# Recognition of a Chloroflexota oxidase-family protein by a nanobody

Target, a pyridoxamine 5'-phosphate oxidase family protein from Chloroflexota: MFERNIEINMLNYARQRAIELLRSPQRVVLATSGPAGVQASEFPCEAIDLDLYLLLPRTSDHLFNLEHESTVTLLTSEWQLKGEAQIISPNAPDIELDLLREPGAEWCVLVRVDPCQVQIRREGGWGNLETIDLKSH

Starting nanobody: QVQLQESGGGLVQAGGSLRLSCAASGTTLRNWVRGWYRQAPGKERELVAGINSGGRTYYADSVKSRFTISRDNAKNTVYLQMNSLKPEDTAVYYCAAIGESDTLTFYWGQGTQVTVSS

Structure prediction before any mutation:
């Protein structure tokens, strides 16, 4: 019983660290796989808590891939994550994103990535990763 | 800096065809999504068609199979071939460009009128 409470507190701490890490406005590399092959492109990204939002042009090969494989990787210089991507209606209630206020947003589709695992790049480069395991909501 | 200029609009009878052109100046838009919006009086603008640098296209359901988008990177120009035109296609047509990796950067032209009479 006491060990379970310690585990819950450590998980809450890990989730809070991930929220703070992902909150910064940033550009991310989105990697998808599927019938269009492996695709990797950089996009502006906006985060709300643990949910990451990207605007992809309707012509993007990533969208064709996402129809068949929703597992994605997002990558920055400081972290990478594995998550599940969903195409979201921009008219959904309670979504308030700066990305949607741009004139070009009509050209795009909104994609939400729900992280499953975040790996933080530690001092010493690529081989030194701290892993934060997250469960989808 | 970047300027988009539409041409090829006009008056045409239903069932007819028009080809719209959009020339870009100021910089090459080779690695950009190029495309077309339209807006009819009293209606919201509608994304009609788009084409990325690799040739992947998007068409609105209302124009699918009747319209064809293409690009000529050497001329920095995109085209919209509009066949089997209907009165519902009457609108101002705007060409547009959006960054493939910078979806916050967006340019559009001044528009060209297309009128389809019955």
């Amino acid at each position: 019983m006491f060990e379970r409470n310690i585990e819950i507190n450590m998980l809450n701490y890990a989730r809070q660290r991930a929220i703070e890490l992902l909150r910064s406005p940033q550009r991310v590399v989105l990697a998808t796989s599927g019938p269009a092959g492996v695709q990797a492109s950089e996009f502006p990204c906006e985060a709300i808590d643990l949910d990451l939002y990207l605007l992809l042009p309707r012509t993007s090969d990533h969208l064709f891939n996402l129809e068949h494989e929703s597992t994605v990787t997002l990558l920055t210089s400081e972290w990478q994550l594995k998550g599940e991507a969903q195409i979201i209606s921009p008219n959904a209630p309670d979504i308030e994103l700066d990305l949607l206020r741009e004139p070009g947003a009509e050209w795009c589709v909104l994609v939400r990535v729900d992280p499953c695992q975040v790996q933080i790049r530690r001092e010493g480069g690529w081989g030194n990763l701290e892993t934060i395991d997250l469960k989808s909501h | 800096q970047v300027q988009l200029q539409e041409s090829g609009g006009g008056l045409v009878q239903a069932g007819g065809s028009l080809r719209l052109s959009c020339a870009a100046s100021g910089t090459t838009l080779r690695n950009w999504v190029r495309g077309w919006y339209r807006q009819a009086p009293g209606k919201e603008r509608e994304l009609v068609a788009g084409i990325n640098s690799g040739g992947r296209t998007y068409y609105a359901d209302s124009v699918k199979s009747r319209f064809t988008i293409s690009r000529d990177n050497a001329k920095n120009t995109v085209y919209l071939q509009m066949n089997s035109l209907k009165p519902e296609d009457t609108a101002v047509y705007y060409c547009a460009a959006i960054g493939e990796s910078d979806t916050l950067t967006f340019y559009w032209g001044q528009g060209t009128q297309v009128t389809v009479s019955s």

The site spans the target's strand residues R27, F43, P44, L55 and P57, the R58–F64 stretch, and the loop and helix from E102 to C108. It offers both charged groups and nonpolar surfaces, including the indole of W107. The starting nanobody meets it with CDR1, CDR2, CDR3 and part of the framework.

Every structure and binding outcome here is computed, with no experimental measurement behind it. Numbering runs sequentially along each chain rather than by an antibody scheme. Mutations always belong to the nanobody, and each candidate is built on and compared with the incumbent, the best design so far.

## 1. I51W and F106I

With I51W and F106I, predicted target binding is diminished. In the incumbent, CDR2's I51 only grazes target T59, while CDR3's F106 rests on target P103 and G104. The candidate has no reliable modelled placement. Losing a flat ring against that loop could be costly, as could fitting tryptophan into CDR2, and the effects cannot be separated.

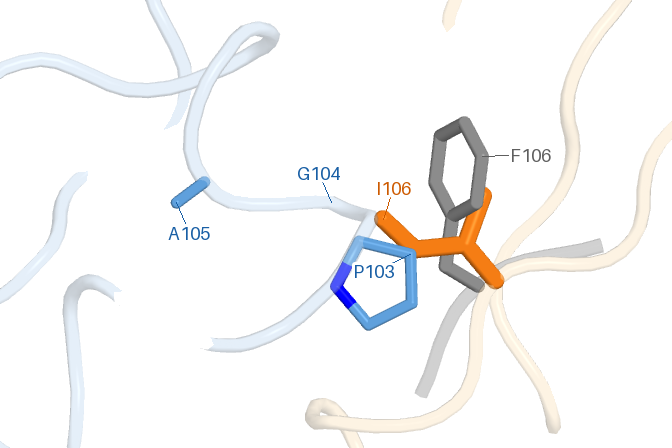
F106I near target P103, G104 and A105, with the variant laid onto the earlier pose (old side chain gray, new orange, target residues blue). Here and below, any dashes link polar atoms that lie close in one sampled model; the text goes by what most predictions agree on, which may be fewer bonds.

## 2. V33D

Here is the call for V33D: predicted binding is up. Valine in CDR1 lies against target P57. Aspartate instead hydrogen-bonds to target T59 and touches both it and W107. Elsewhere, nanobody N52 gains a hydrogen bond to target D61, and nanobody T103 loses target L55. A polar partner for the threonine, which valine cannot supply, plausibly explains the gain. This candidate becomes the incumbent.

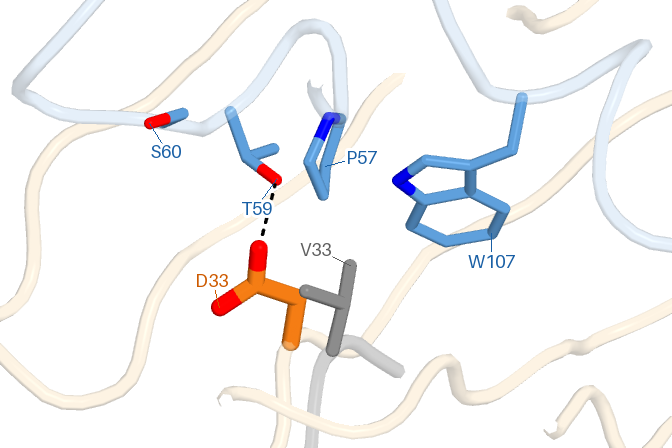
V33D with target P57, T59, S60 and W107.

## 3. R56S

For the R56S variant, predicted binding deteriorates sharply. The CDR2 arginine lies along target D61 and F64 and forms a salt bridge with D61. With serine, no dependable complex emerges. Arginine's long chain and flat, charged tip seem suited to an acid beside an aromatic ring, and serine has neither the reach nor the charge.

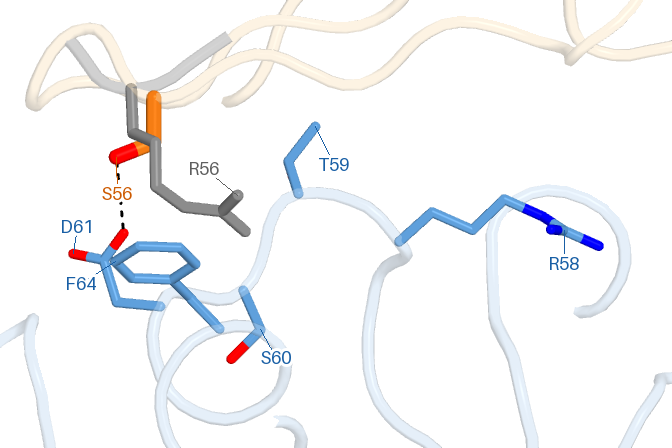
R56S with target R58, T59, S60, D61 and F64.

## 4. N52Q and D102N

Against the target, the N52Q/D102N variant is predicted to perform far worse than the incumbent. CDR2's N52 hydrogen-bonds to the backbone of target T59 and to D61, whereas CDR3's D102 now only brushes target R27. The candidate's placement is uncertain. Glutamine's extra methylene may carry the amide past its partners, although D102N could contribute.

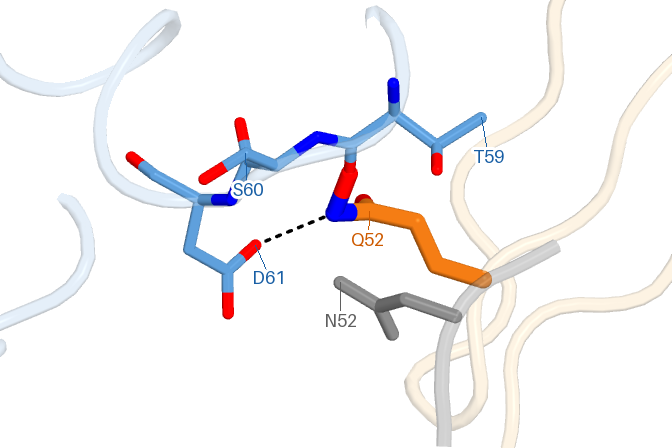
N52Q with target T59, S60 and D61.

## 5. G35W and G50T

In the prediction, G35W/G50T looks like a far worse binder than the incumbent. Nanobody G35 just reaches target W107, and nanobody G50 just reaches target T59. No trustworthy arrangement is found once both carry side chains. These glycines may leave room for the target to approach, so that added bulk at either obstructs it.

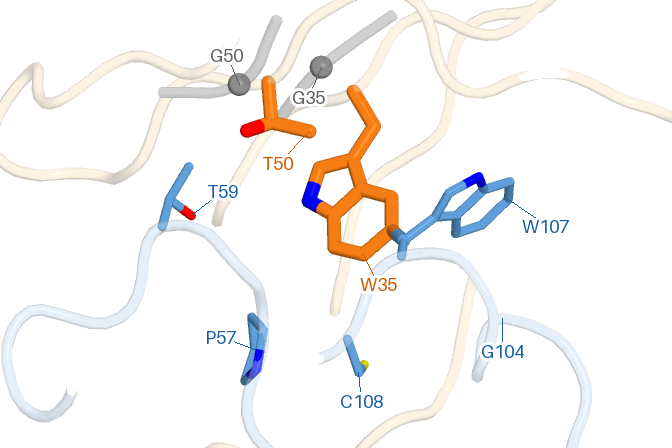
G35W and G50T with target P57, T59, G104, W107 and C108.

## 6. G50Y

Computed scoring of G50Y places it far below the incumbent. Glycine's marginal contact with target T59 gives way to a complex that cannot be modelled reliably. Here the cost belongs to position 50 alone, which supports the inference that space is tight. A residue can matter while making very little contact.

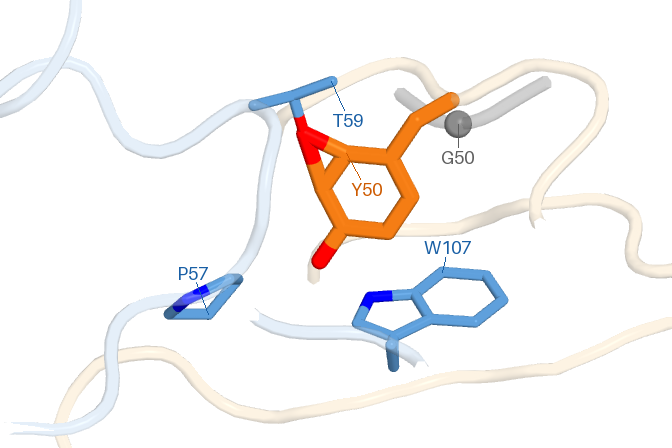
G50Y with target P57, T59 and W107.

## 7. D33S and T103L

With D33S and T103L, predicted target binding is preserved. Serine keeps aspartate's hydrogen bond to target T59 and its contact with W107. In CDR3, threonine touches target F43, P57 and C108; leucine keeps the last two and trades F43 for P44 and L55. Neighbouring nanobody L104 loses target P44. Nonpolar contact seems to be redistributed without net benefit, and the incumbent stays.

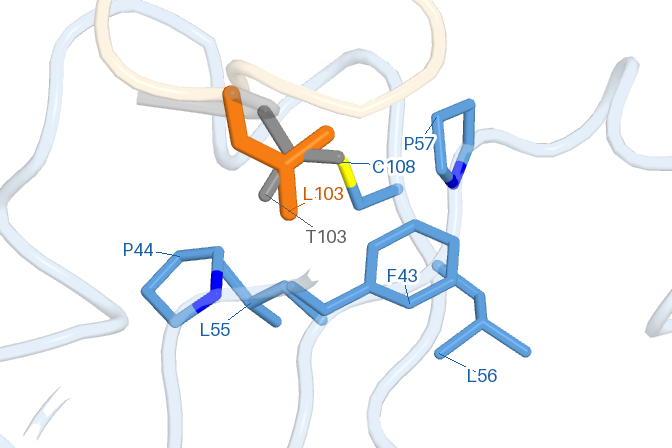
T103L with target F43, P44, L55, L56, P57 and C108.

## 8. I51T and R56K

The call for I51T/R56K is that predicted binding is steeply down. Nanobody I51 is peripheral to target T59, while R56 engages target D61 and F64. The candidate finds no convincing placement. Lysine retains the charge but lacks the planar guanidinium, so charge alone may be insufficient. I51T could also disturb the base of CDR2.

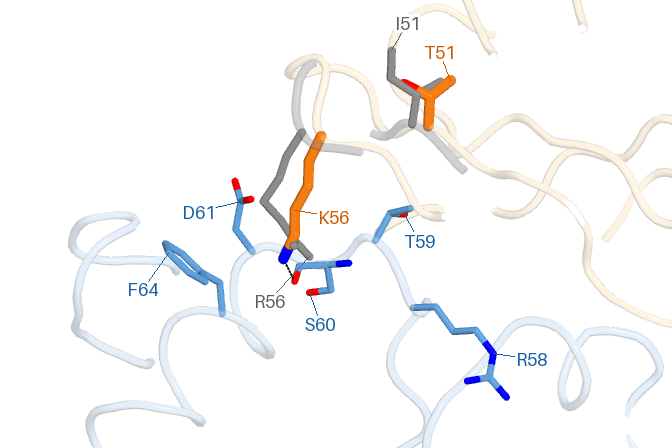
R56K and I51T with target R58, T59, S60, D61 and F64.

## 9. G54R and I98L

For the G54R/I98L variant, modelled binding probably improves. CDR2's G54 has no lasting contact, whereas arginine forms a salt bridge with target D61. In CDR3, leucine keeps isoleucine's contact with target W107 and also reaches P57. Nanobody A96 loses target W107, and nanobody T103 loses target F43 and P57. Added charge pairing and a better nonpolar fit may each outweigh those losses. Both mutations pass into the new incumbent.

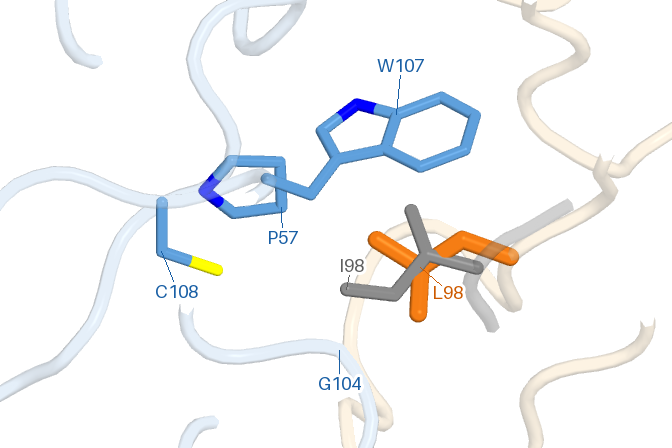
I98L with target P57, G104, W107 and C108.

## 10. G35K and S101I

Against the target, G35K/S101I is expected to perform far worse than the incumbent. Nanobody G35 skims target W107, and CDR3's S101 lightly meets target R27 and S41–P44. The resulting complex is poorly defined. Both mutations enlarge small residues close to the target, so crowding at either is plausible.

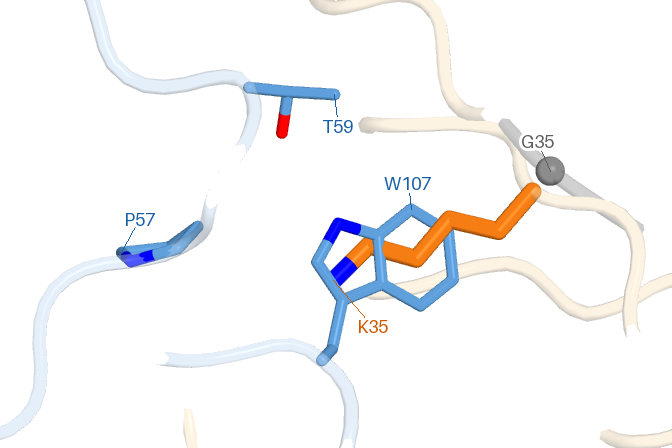
G35K near target P57, T59 and W107, with the variant laid onto the earlier pose.

## 11. G99L and L104A

The G99L/L104A variant looks, by computation, like a better binder than the incumbent. Nanobody position 99 makes no persistent contact as glycine or leucine. Nanobody L104 leans on target E102, whereas alanine only grazes target E102 and P103. Meanwhile, nanobody T103 gains a backbone-to-backbone hydrogen bond with target G104.

Direct side-chain contacts do not explain the gain. Trimming leucine may let the backbones meet, or replacing glycine may steady CDR3. Both mutations are carried forward.

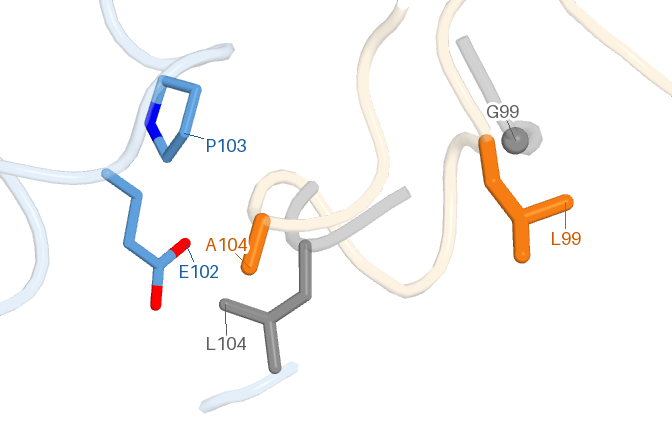
L104A and G99L with target E102 and P103.

## 12. D102N and T103P

Computed scoring places D102N/T103P level with the incumbent, which stays. Nanobody D102 has no steady partner, and asparagine only brushes target R27 and P44. Proline gives up threonine's hydrogen bond to target E102 and its contact with C108, but meets P44 and L55 and keeps the backbone bond to G104. That bond may matter more than the side chain's identity. The tolerance of D102N here also points toward N52Q as the liability in candidate 4.

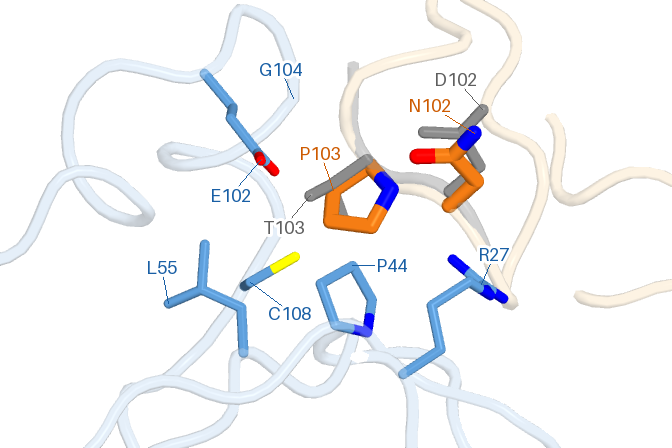
T103P and D102N with target R27, P44, L55, E102, G104 and C108.

## 13. D33S and R54N

With D33S and R54N, predicted target binding is diminished. Serine again keeps the contacts with target T59 and W107. Asparagine reduces the salt bridge with target D61 to a neutral hydrogen bond. New contacts of nanobody L47 with target R58, and nanobody A96 with target W107, do not compensate. Since candidate 7 tolerates D33S, the lost positive charge is the likelier cause.

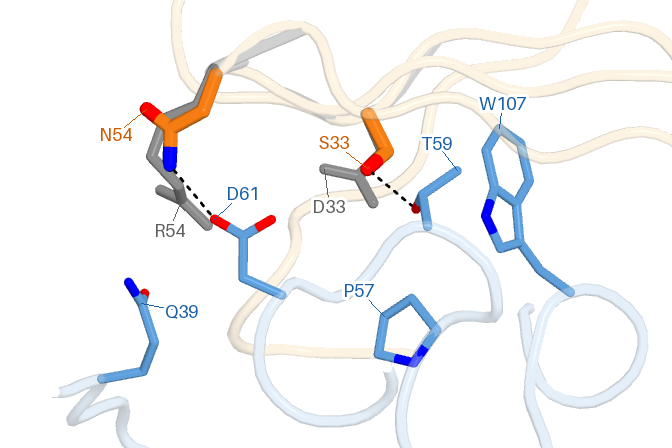
D33S and R54N with target Q39, P57, T59, D61 and W107.

## 14. I51N and L98M

Here is the call for I51N/L98M: predicted binding is down. Nanobody position 51 remains marginal to target T59. Methionine keeps leucine's contacts with target P57 and W107 and adds G104, while nanobody Y37 gains target E106. The contacts leave the decline unexplained. Asparagine may support CDR2 less well than isoleucine, or methionine's flexibility may carry a cost.

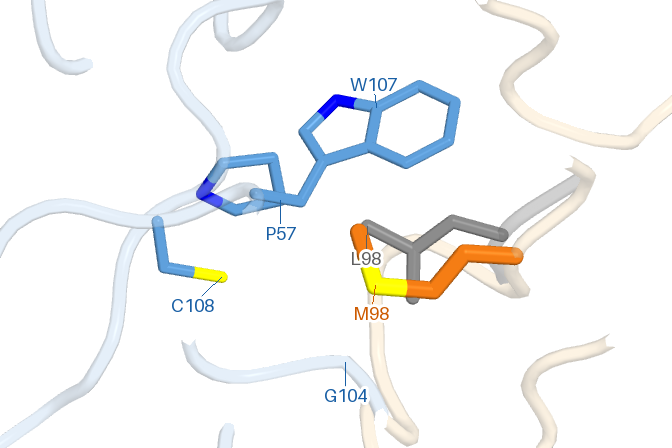
L98M with target P57, G104, W107 and C108.

## 15. D33E and T103L

For the D33E/T103L variant, modelled binding probably deteriorates. Glutamate retains the contacts with target T59 and W107. Leucine keeps the backbone bond to target G104 and lies against L55 and E102, but loses threonine's hydrogen bond to E102 and its packing with G104 and C108. Nanobody E100 gains a hydrogen bond to target S41, yet nanobody N52 and L98 lose packing with target T59 and P57, respectively. The longer side chains may nudge their neighbours out of place, though neither mutation can be singled out.

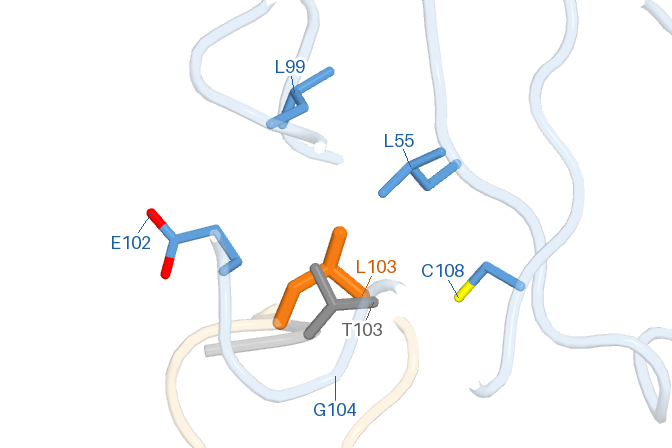
T103L with target L55, L99, E102, G104 and C108.

## 16. N52T and A104F

Against the target, N52T/A104F is predicted to perform far worse than the incumbent. Nanobody N52 bonds to target T59 and D61, and nanobody A104 sits lightly by target E102 and P103. No credible placement emerges for the candidate. Threonine may be unable to reproduce the amide's hydrogen bonds, and phenylalanine may crowd the close approach of the backbones.

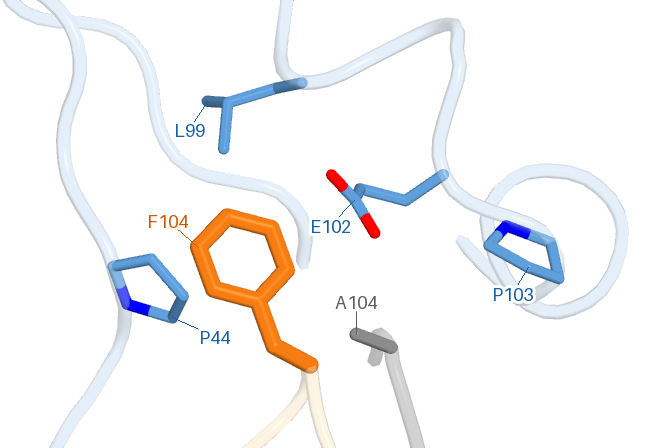
A104F with target P44, L99, E102 and P103.

## The resulting design

Candidate 11 is the best overall. It carries V33D, G54R, I98L, G99L and L104A, and is predicted to bind far better than the start, with a confidently modelled interface.

Final nanobody: QVQLQESGGGLVQAGGSLRLSCAASGTTLRNWDRGWYRQAPGKERELVAGINSRGRTYYADSVKSRFTISRDNAKNTVYLQMNSLKPEDTAVYYCAALLESDTATFYWGQGTQVTVSS

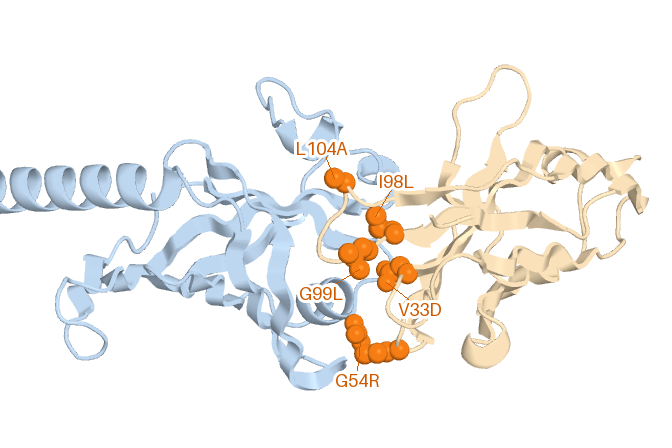
The whole final complex, with the target pale blue, the nanobody pale orange and side chains that differ from the start as orange spheres.

## What the target asks of a binder

Around target T59, D61 and F64, the predictions favor precisely placed polar groups. Nanobody position 33 suits a short hydrogen-bonding residue, aspartate or apparently serine. Asparagine at 52 links T59 and D61, and arginines at 54 and 56 pair with D61, with R56 also covering F64.

Around target P57, P103, G104 and W107, they favor nonpolar packing by nanobody L98 and F106, with framework Y37 and L47 also surrounding W107. Nanobody T103 bonds to the backbone of target G104, in a loop that fares best with leucine at 99 and alanine at 104. Nanobody R45 pairs with target E106, Y58 meets R58, and E100 hydrogen-bonds to S60, though these positions are never varied.

The predictions argue against replacing nanobody R56 or filling the space at G50. On evidence from paired mutations only, they also discourage enlarging G35, S101 or A104, replacing I51 or N52, and removing the charge at R54.